The starting design was a helical minibinder of 70 residues, modelled with its second and third helices against ribosomal RNA small subunit methyltransferase G from an Acholeplasmataceae bacterium. All structures and binding effects here were computed, not measured, and may be mistaken.

Target: MNFKELVLKYTGYEINDYQINQFEIYYEFLIEYNQKVNLTRITEKEDVYIKHFLDSILPIKQVDFTKLNKIIDMGSGAGFPGIPLKILYPHLEVLLVDARKKKLIFLDQLIEKLNLSKTKTLHERLEKIQTKDYFDLATARALSSLEDIIKYAYPLIKKNGYILSYKSVKYEEELNEVSNKYKDKTKVVSIENTYLPEDSGTRNNILIKKI

Starting design: MKLSKEDERMVEEFMAELRREYRELKRQGKSDNEIAWELGNKLSKKVAENPRFVKFYNEIFKRIEELVKQ

In silico complex, binder last:
């Protein structure tokens, strides 16, 4: 099953040939750059397309991204999930944040290669970001605990905005550990479970609304 | 997809720009793949600058494919 067919099956979104080419450029540049700078341990093409690209876009069945505008991707790394989401939804204004400068240098070059307008990087620690109540959605993949994700995202997003956390199998314990500080300020809207193809693992996407 | 009269006019106004770019790129000897990439870049930028255009993205891309194939 090719990538276009996988995306349609798992999300209902039909990617076009322009977007397919953007993902191919992304893969090729990622692997090339990874030879000099360690961006990812996952380098096999099928694994990158499943564990990074497909995984990043799973939440589009859960969230209508056509109704969102401003997104912050916290701890973006090599651009996951922020860049794949931007490829599918080019209207999005995306801020990719990472504390590691080498990641952002890669992302700046990638943004240019993919012709991504309104997509910027920020070299900063999440707790030092001064923006308040600006973003419609904060995304986090492979970032610390759910409580920390909520702590960092909460001041950044608008009232009625969202936090989208990409978790594996142990998310339930993290939900129970969210402190009382946020229990009355947030609401878990949905949790979507996905078994990734080719035995590539389990994803739990937790959508949280700021009340 | 069925567009309102106003929406169709906006889409066709942008398509006119794309058709001019198509003719120029064709005159420069660009391949079909190169032209499709360049027109896709213009669509992506248009949608980024005018978020209302996101609802037309798939329709406009279909018209780009038809233009490049013929």
């Amino acid at each position: 099953m090719n990538f276009k067919e996988l995306v349609l099956k798992y999300t209902g979104y039909e990617i076009n040939d322009y977007q397919i080419n953007q993902f191919e450029i992304y893969y090729e540049f990622l692997i090339e750059y990874n030879q000099k700078v360690n961006l990812t341990r996952i380098t096999e093409k099928e694994d990158v397309y499943i564990k990074h690209f497909l995984d990043s876009i799973l939440p589009i069945k859960q969230v209508d991204f056509t109704k969102l505008n401003k997104i912050i991707d916290m701890g973006s790394g090599a651009g996951f999930p922020g860049i794949p989401l931007k490829i599918l939804y080019p209207h999005l204004e995306v801020l990719l944040v990472d504390a590691r400068k080498k990641k952002l240098i890669f992302l700046d070059q990638l943004i240019e290669k993919l012709n991504l307008s309104k997509t910027k990087t920020l070299h900063e620690r999440l707790e030092k970001i001064q923006t308040k109540d600006y973003f419609d959605l904060a995304t986090a993949r492979a970032l610390s605990s759910l409580e920390d994700i909520i702590k960092y995202a909460y001041p950044l997003i608008k009232k009625n905005g969202y936090i989208l956390s990409y978790k594996s199998v142990k998310y339930e314990e993290e939900l129970n550990e969210v402190s009382n500080k946020y229990k009355d300020k947030t609401k878990v809207v949905s949790i979507e479970n996905t078994y990734l193809p080719e035995d590539s693992g389990t994803r739990n996407n937790i959508l949280i609304k700021k009340i | 997809m069925k567009l309102s009269k106003e929406d169709e006019r906006m889409v066709e106004e942008f398509m006119a720009e794309l058709r001019r770019e198509y003719r120029e790129l064709k005159r420069q000897g660009k391949s079909d793949n190169e032209i499709a990439w360049e027109l896709g870049n213009k669509l992506s930028k248009k949608v980024a600058e005018n978020p209302r255009f996101v609802k037309f993205y798939n329709e406009i891309f279909k018209r780009i494919e038809e233009l490049v194939k013929q």

From helix 2, W37 lay against target Y18, N21, Q22 and I25, with N41 and S44 also on Y18. V47, P51, V54 and Y57 covered the target's P90–H91 loop, while F61 met target N16 and Y18. Each trial mutated the incumbent, the best design so far.

Trial 1 combined V47L and F61T, and the prediction was strongly unfavorable. Leucine added bulk where V47 had met target P90 and H91, and threonine removed the ring beside target N16 and Y18. The variant could not be placed reliably, so the cause stayed unclear.

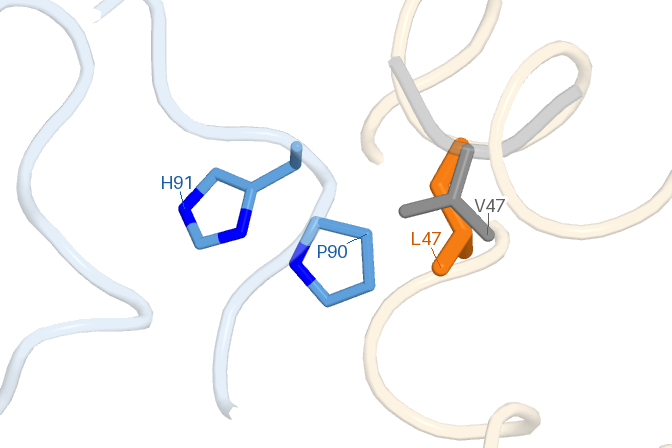
V47L beside target P90 and H91, with the old side chain gray, the new one orange and target residues blue. The close-ups each come from a single predicted structure, whose polar contacts are dashed; only those that persist from model to model count as bonds in the text.

In trial 2, the R20K and W37Y variant was predicted to perform far worse than the incumbent. Position 20, in helix 1, had no lasting target contact either way. Y37 kept target Y18 and N21 and hydrogen-bonded to N115, but gave up Q22 and I25, while N41 lost its own bond to N115. The smaller ring probably covered this helical face less well.

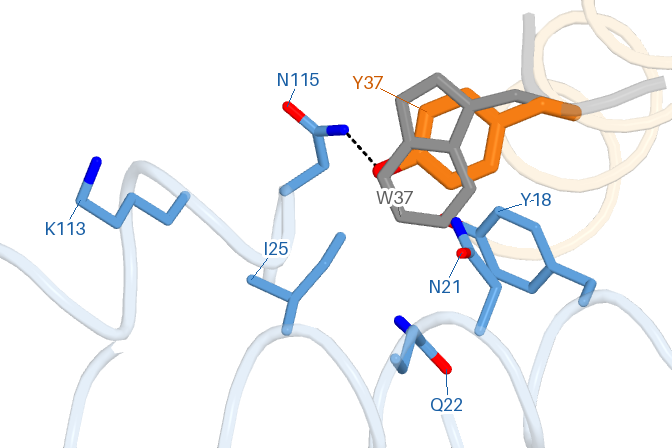
W37Y among target Y18, N21, Q22, I25 and N115.

Introduced in trial 3, Y57F and F61L were a large setback for predicted binding. Y57 had hydrogen-bonded to target N16 and rested on Q19 and P90. The pair removed its hydroxyl and the neighbouring ring at 61, and no dependable pose remained to separate their effects.

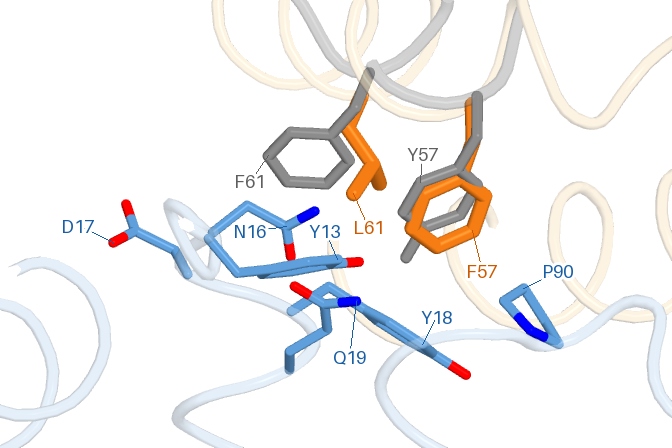
Y57F and F61L near target N16, Y18, Q19 and P90.

Trial 4 paired A48G with E65N, with a very unfavorable computed result. A48 had bonded to target K118 through its backbone, and E65 had sat near the like-charged target D17. Any relief of that repulsion was not enough, and glycine may have loosened helix 2, although the pose was too uncertain to tell.

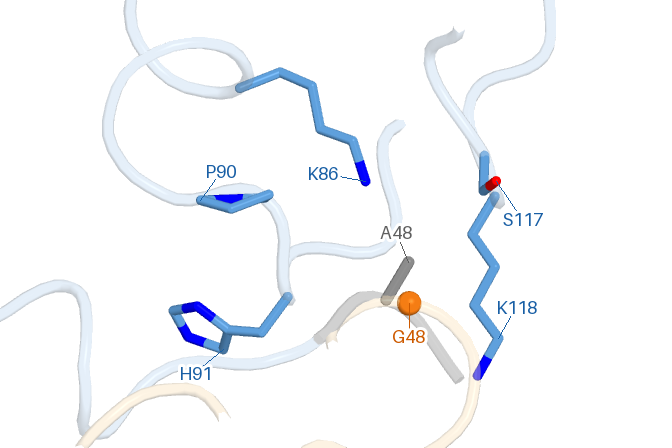
A48G laid onto the earlier pose, near target P90, H91 and K118.

Trial 5's variant, W37Y with F61M, fared far worse than the incumbent in the model. The binder shifted: Y37 left the target's Y18 helix for T66, Y89 and H91, bonding to Y13, and M61 moved to P90. Both trials with tyrosine at 37 thus suggested that tryptophan helped seat the binder.

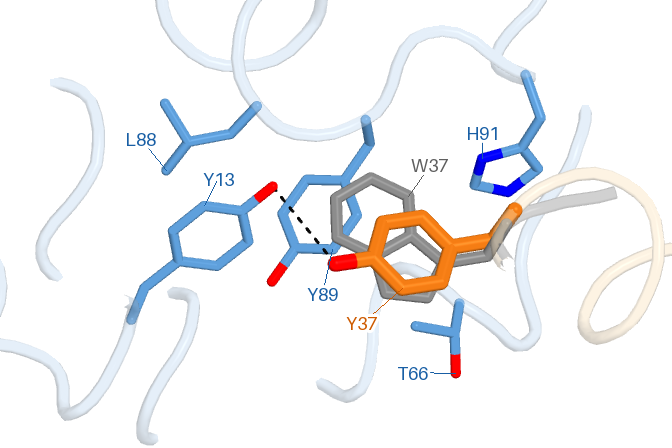
W37Y near target Y13, T66, Y89 and H91, with the old binder laid onto the new pose.

In trial 6, A48M and F61I set predicted binding back sharply. Methionine put a long side chain where alanine had approached target K118, and isoleucine replaced the flat ring by target Y18. Crowding at 48 was plausible, but there was no trustworthy placement to confirm it.

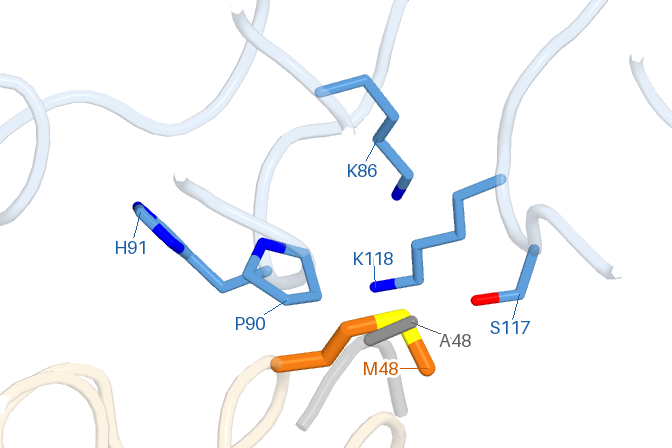
A48M near target P90, H91 and K118.

For trial 7, Y57M with F61L, the forecast was again highly unfavorable. Aliphatic side chains replaced the rings that had spanned target N16, Y18, Q19 and P90. As in trial 3, which shared F61L, the binder found no convincing position.

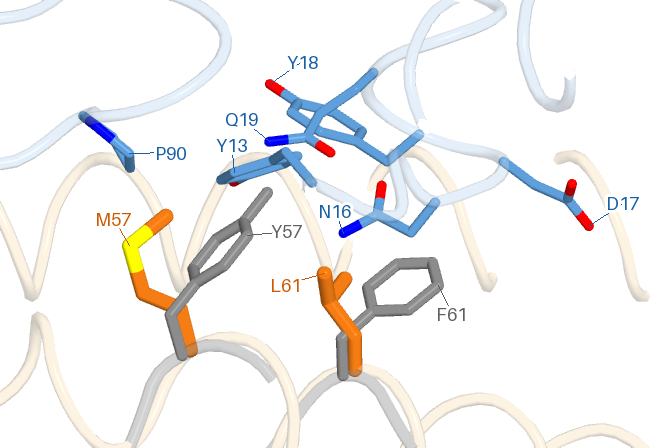
Y57M and F61L laid onto the earlier pose, near target N16, Y18, Q19 and P90.

In trial 8, the N33K and K45N variant was predicted to outperform the incumbent. Position 33 made no sustained target contact before or after. K45 had only grazed target S117, whereas the shorter N45 hydrogen-bonded to target N115, the likeliest source of the gain. N41 lost its side-chain bond to N115, and F61 gained contact with target D17. Both mutations were carried forward.

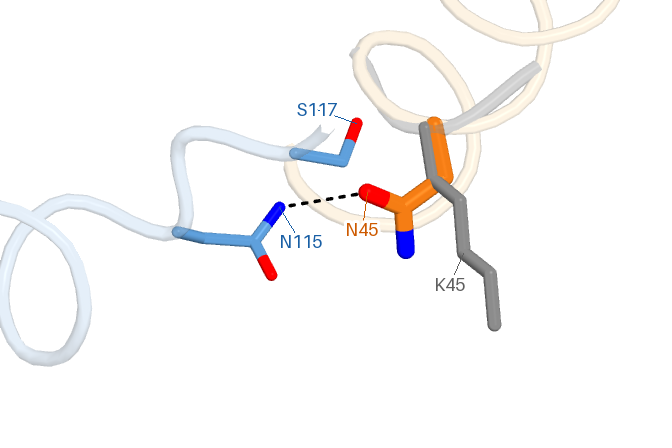
K45N beside target N115 and S117.

Trial 9 introduced G40S and E49K, a setback for modelled binding. Serine pressed on target Y18, which glycine had only brushed, and S44 lost its contact there. Position 49 still hardly reached target K118, but now shared its charge. Crowding or repulsion may have outweighed a new bond from N45 to target S117.

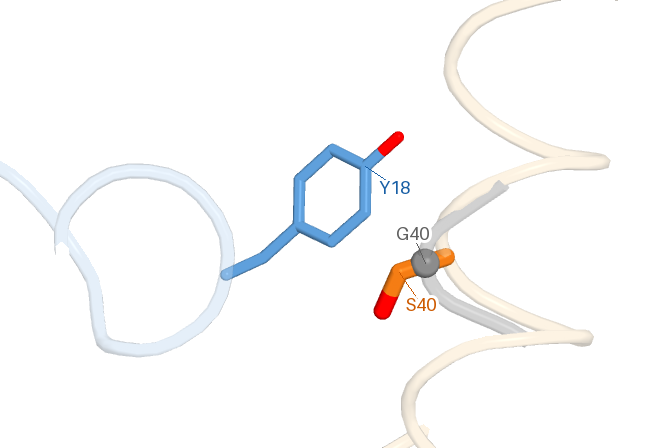
G40S beside target Y18.

Trial 10, A48I with Y57G, came out strongly unfavorable in the prediction. It put a branched side chain near target K118 and stripped away the ring on target Q19 and P90. Either could have unseated the binder, whose position was left unresolved.

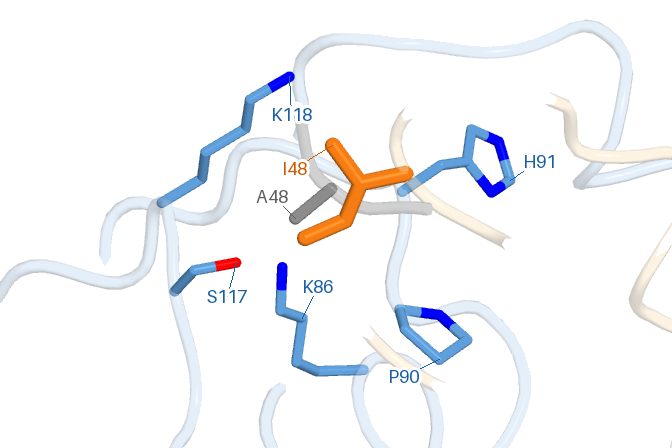
A48I near target P90, H91 and K118.

With N41A and A48G, the trial 11 variant was computed to do far worse than the incumbent. G48 kept the backbone bond to target K118, but A41 lost N41's hydrogen bond and packing with target Y18. S44 also left Y18, N45 lost its bond to target N115, and P51 left target H91, suggesting a broadly loosened interface.

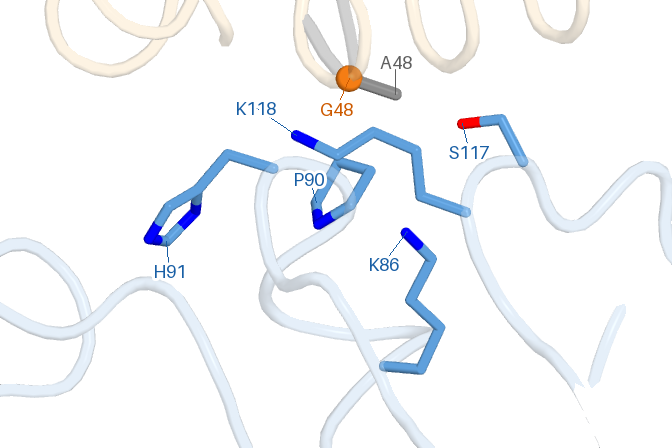
A48G near target P90, H91 and K118.

Introduced in trial 12, N41V and F61A were about neutral for predicted binding, and were not kept. Valine gave up the hydrogen bonds but still touched target Y18 and N115. A61 retained only target N16, while E65 gained a bond to the backbone of target D17. The ring at 61 was therefore dispensable here, so its loss alone need not explain the earlier setbacks.

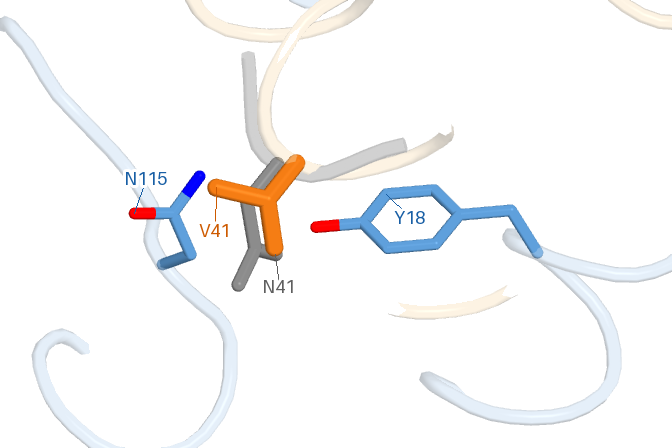
N41V beside target Y18 and N115.

Trial 13 joined G40A and N41Q, and the computed effect was markedly unfavorable. Both new side chains lay against target Y18, but glutamine made none of N41's hydrogen bonds. W37 lost target Q22, S44 lost Y18, and N45 lost its bond to N115. The added bulk may have pushed helix 2 out of place.

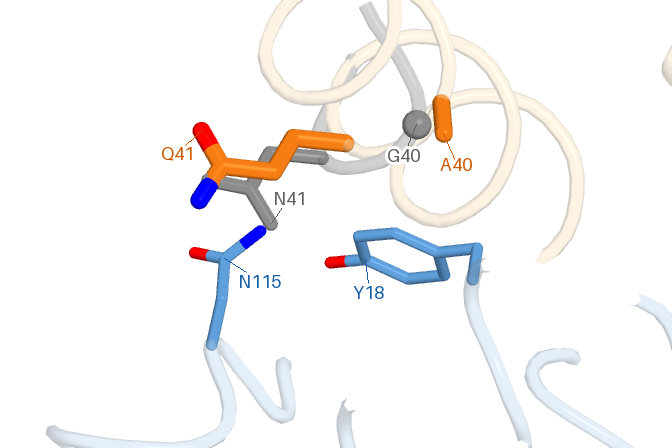
G40A and N41Q beside target Y18 and N115.

In trial 14, the E49D and N58Q variant did better than the incumbent in the model. E49 had scarcely met target K118, whereas D49 formed a salt bridge with it. N58 had only skimmed target N16, but the longer Q58 hydrogen-bonded to target Y13, N16, Q19 and the backbone of E14. Both side chains seemed better matched to their distances, though neither was tested alone. This became the incumbent.

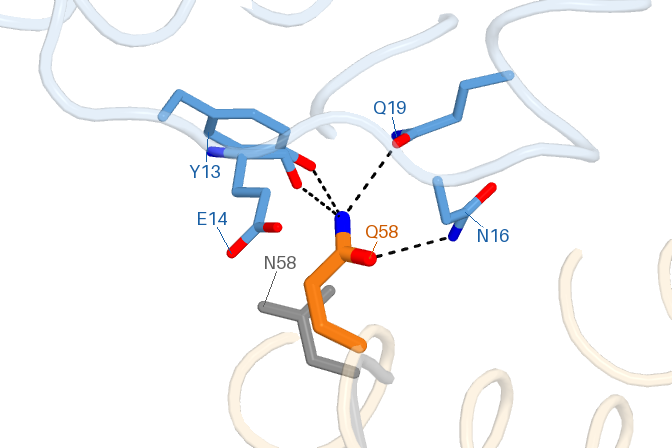
N58Q among target Y13, E14, N16 and Q19.

Trial 15 brought in N41L and P51K, a step back for expected binding. Leucine touched target N115 but lost Y18, and lysine gave up proline's contact with target H91. S44 moved from target Y18 to P90, and N45 again lost its bond to N115, although Y57 bonded to target N16.

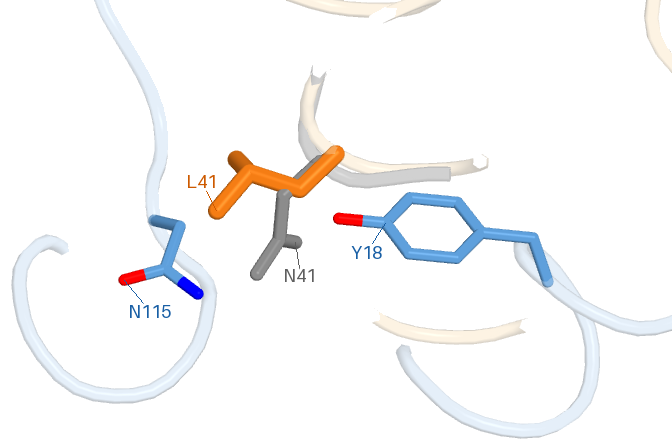
N41L near target Y18 and N115.

Trial 16 paired R20A with P51K, with essentially no predicted effect, and the incumbent stayed. Position 20 remained off the interface, and K51 traded target H91 for a glancing contact with target N69. This tolerance pointed to N41L as the likelier cause of trial 15's decline.

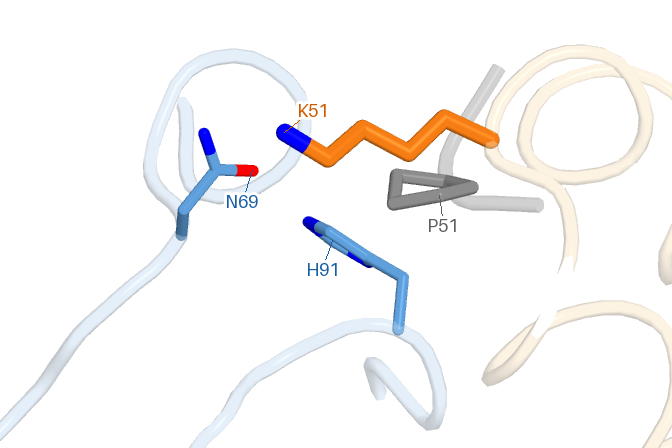
P51K near target N69 and H91.

The best design was that of trial 14, carrying N33K, K45N, E49D and N58Q. Its interface was modelled with confidence, and its predicted binding was far better than the start's.

Final design: MKLSKEDERMVEEFMAELRREYRELKRQGKSDKEIAWELGNKLSNKVADNPRFVKFYQEIFKRIEELVKQ

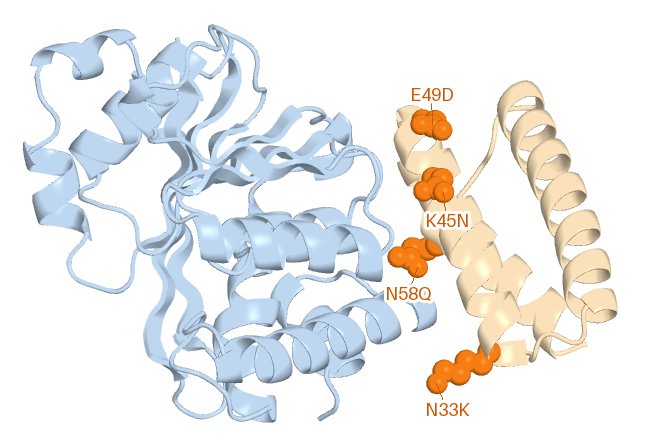
The final complex, with the target pale blue, the binder pale orange and side chains changed from the start as orange spheres.

For this target, the predictions favor a broad aromatic, W37, across target Y18, N21, Q22 and I25, with little bulk nearby: glycine at binder position 40 and a compact asparagine, or possibly valine, at 41. They favor keeping V47, A48, V54 and Y57 around the target's P90–H91 loop, although the evidence for V47, A48 and Y57 came from paired mutations and V54 was untested. Around that core, they favor polar side chains of the right reach: N45 for target N115, D49 for K118, and Q58 for Y13, E14, N16 and Q19. Binder positions 20 and 51 appeared tolerant, and 61 accepted alanine in one pairing. The changes to avoid appear to be a smaller ring at 37, crowding of target Y18, replacement of A48 or Y57, and perhaps positive charge facing target K118.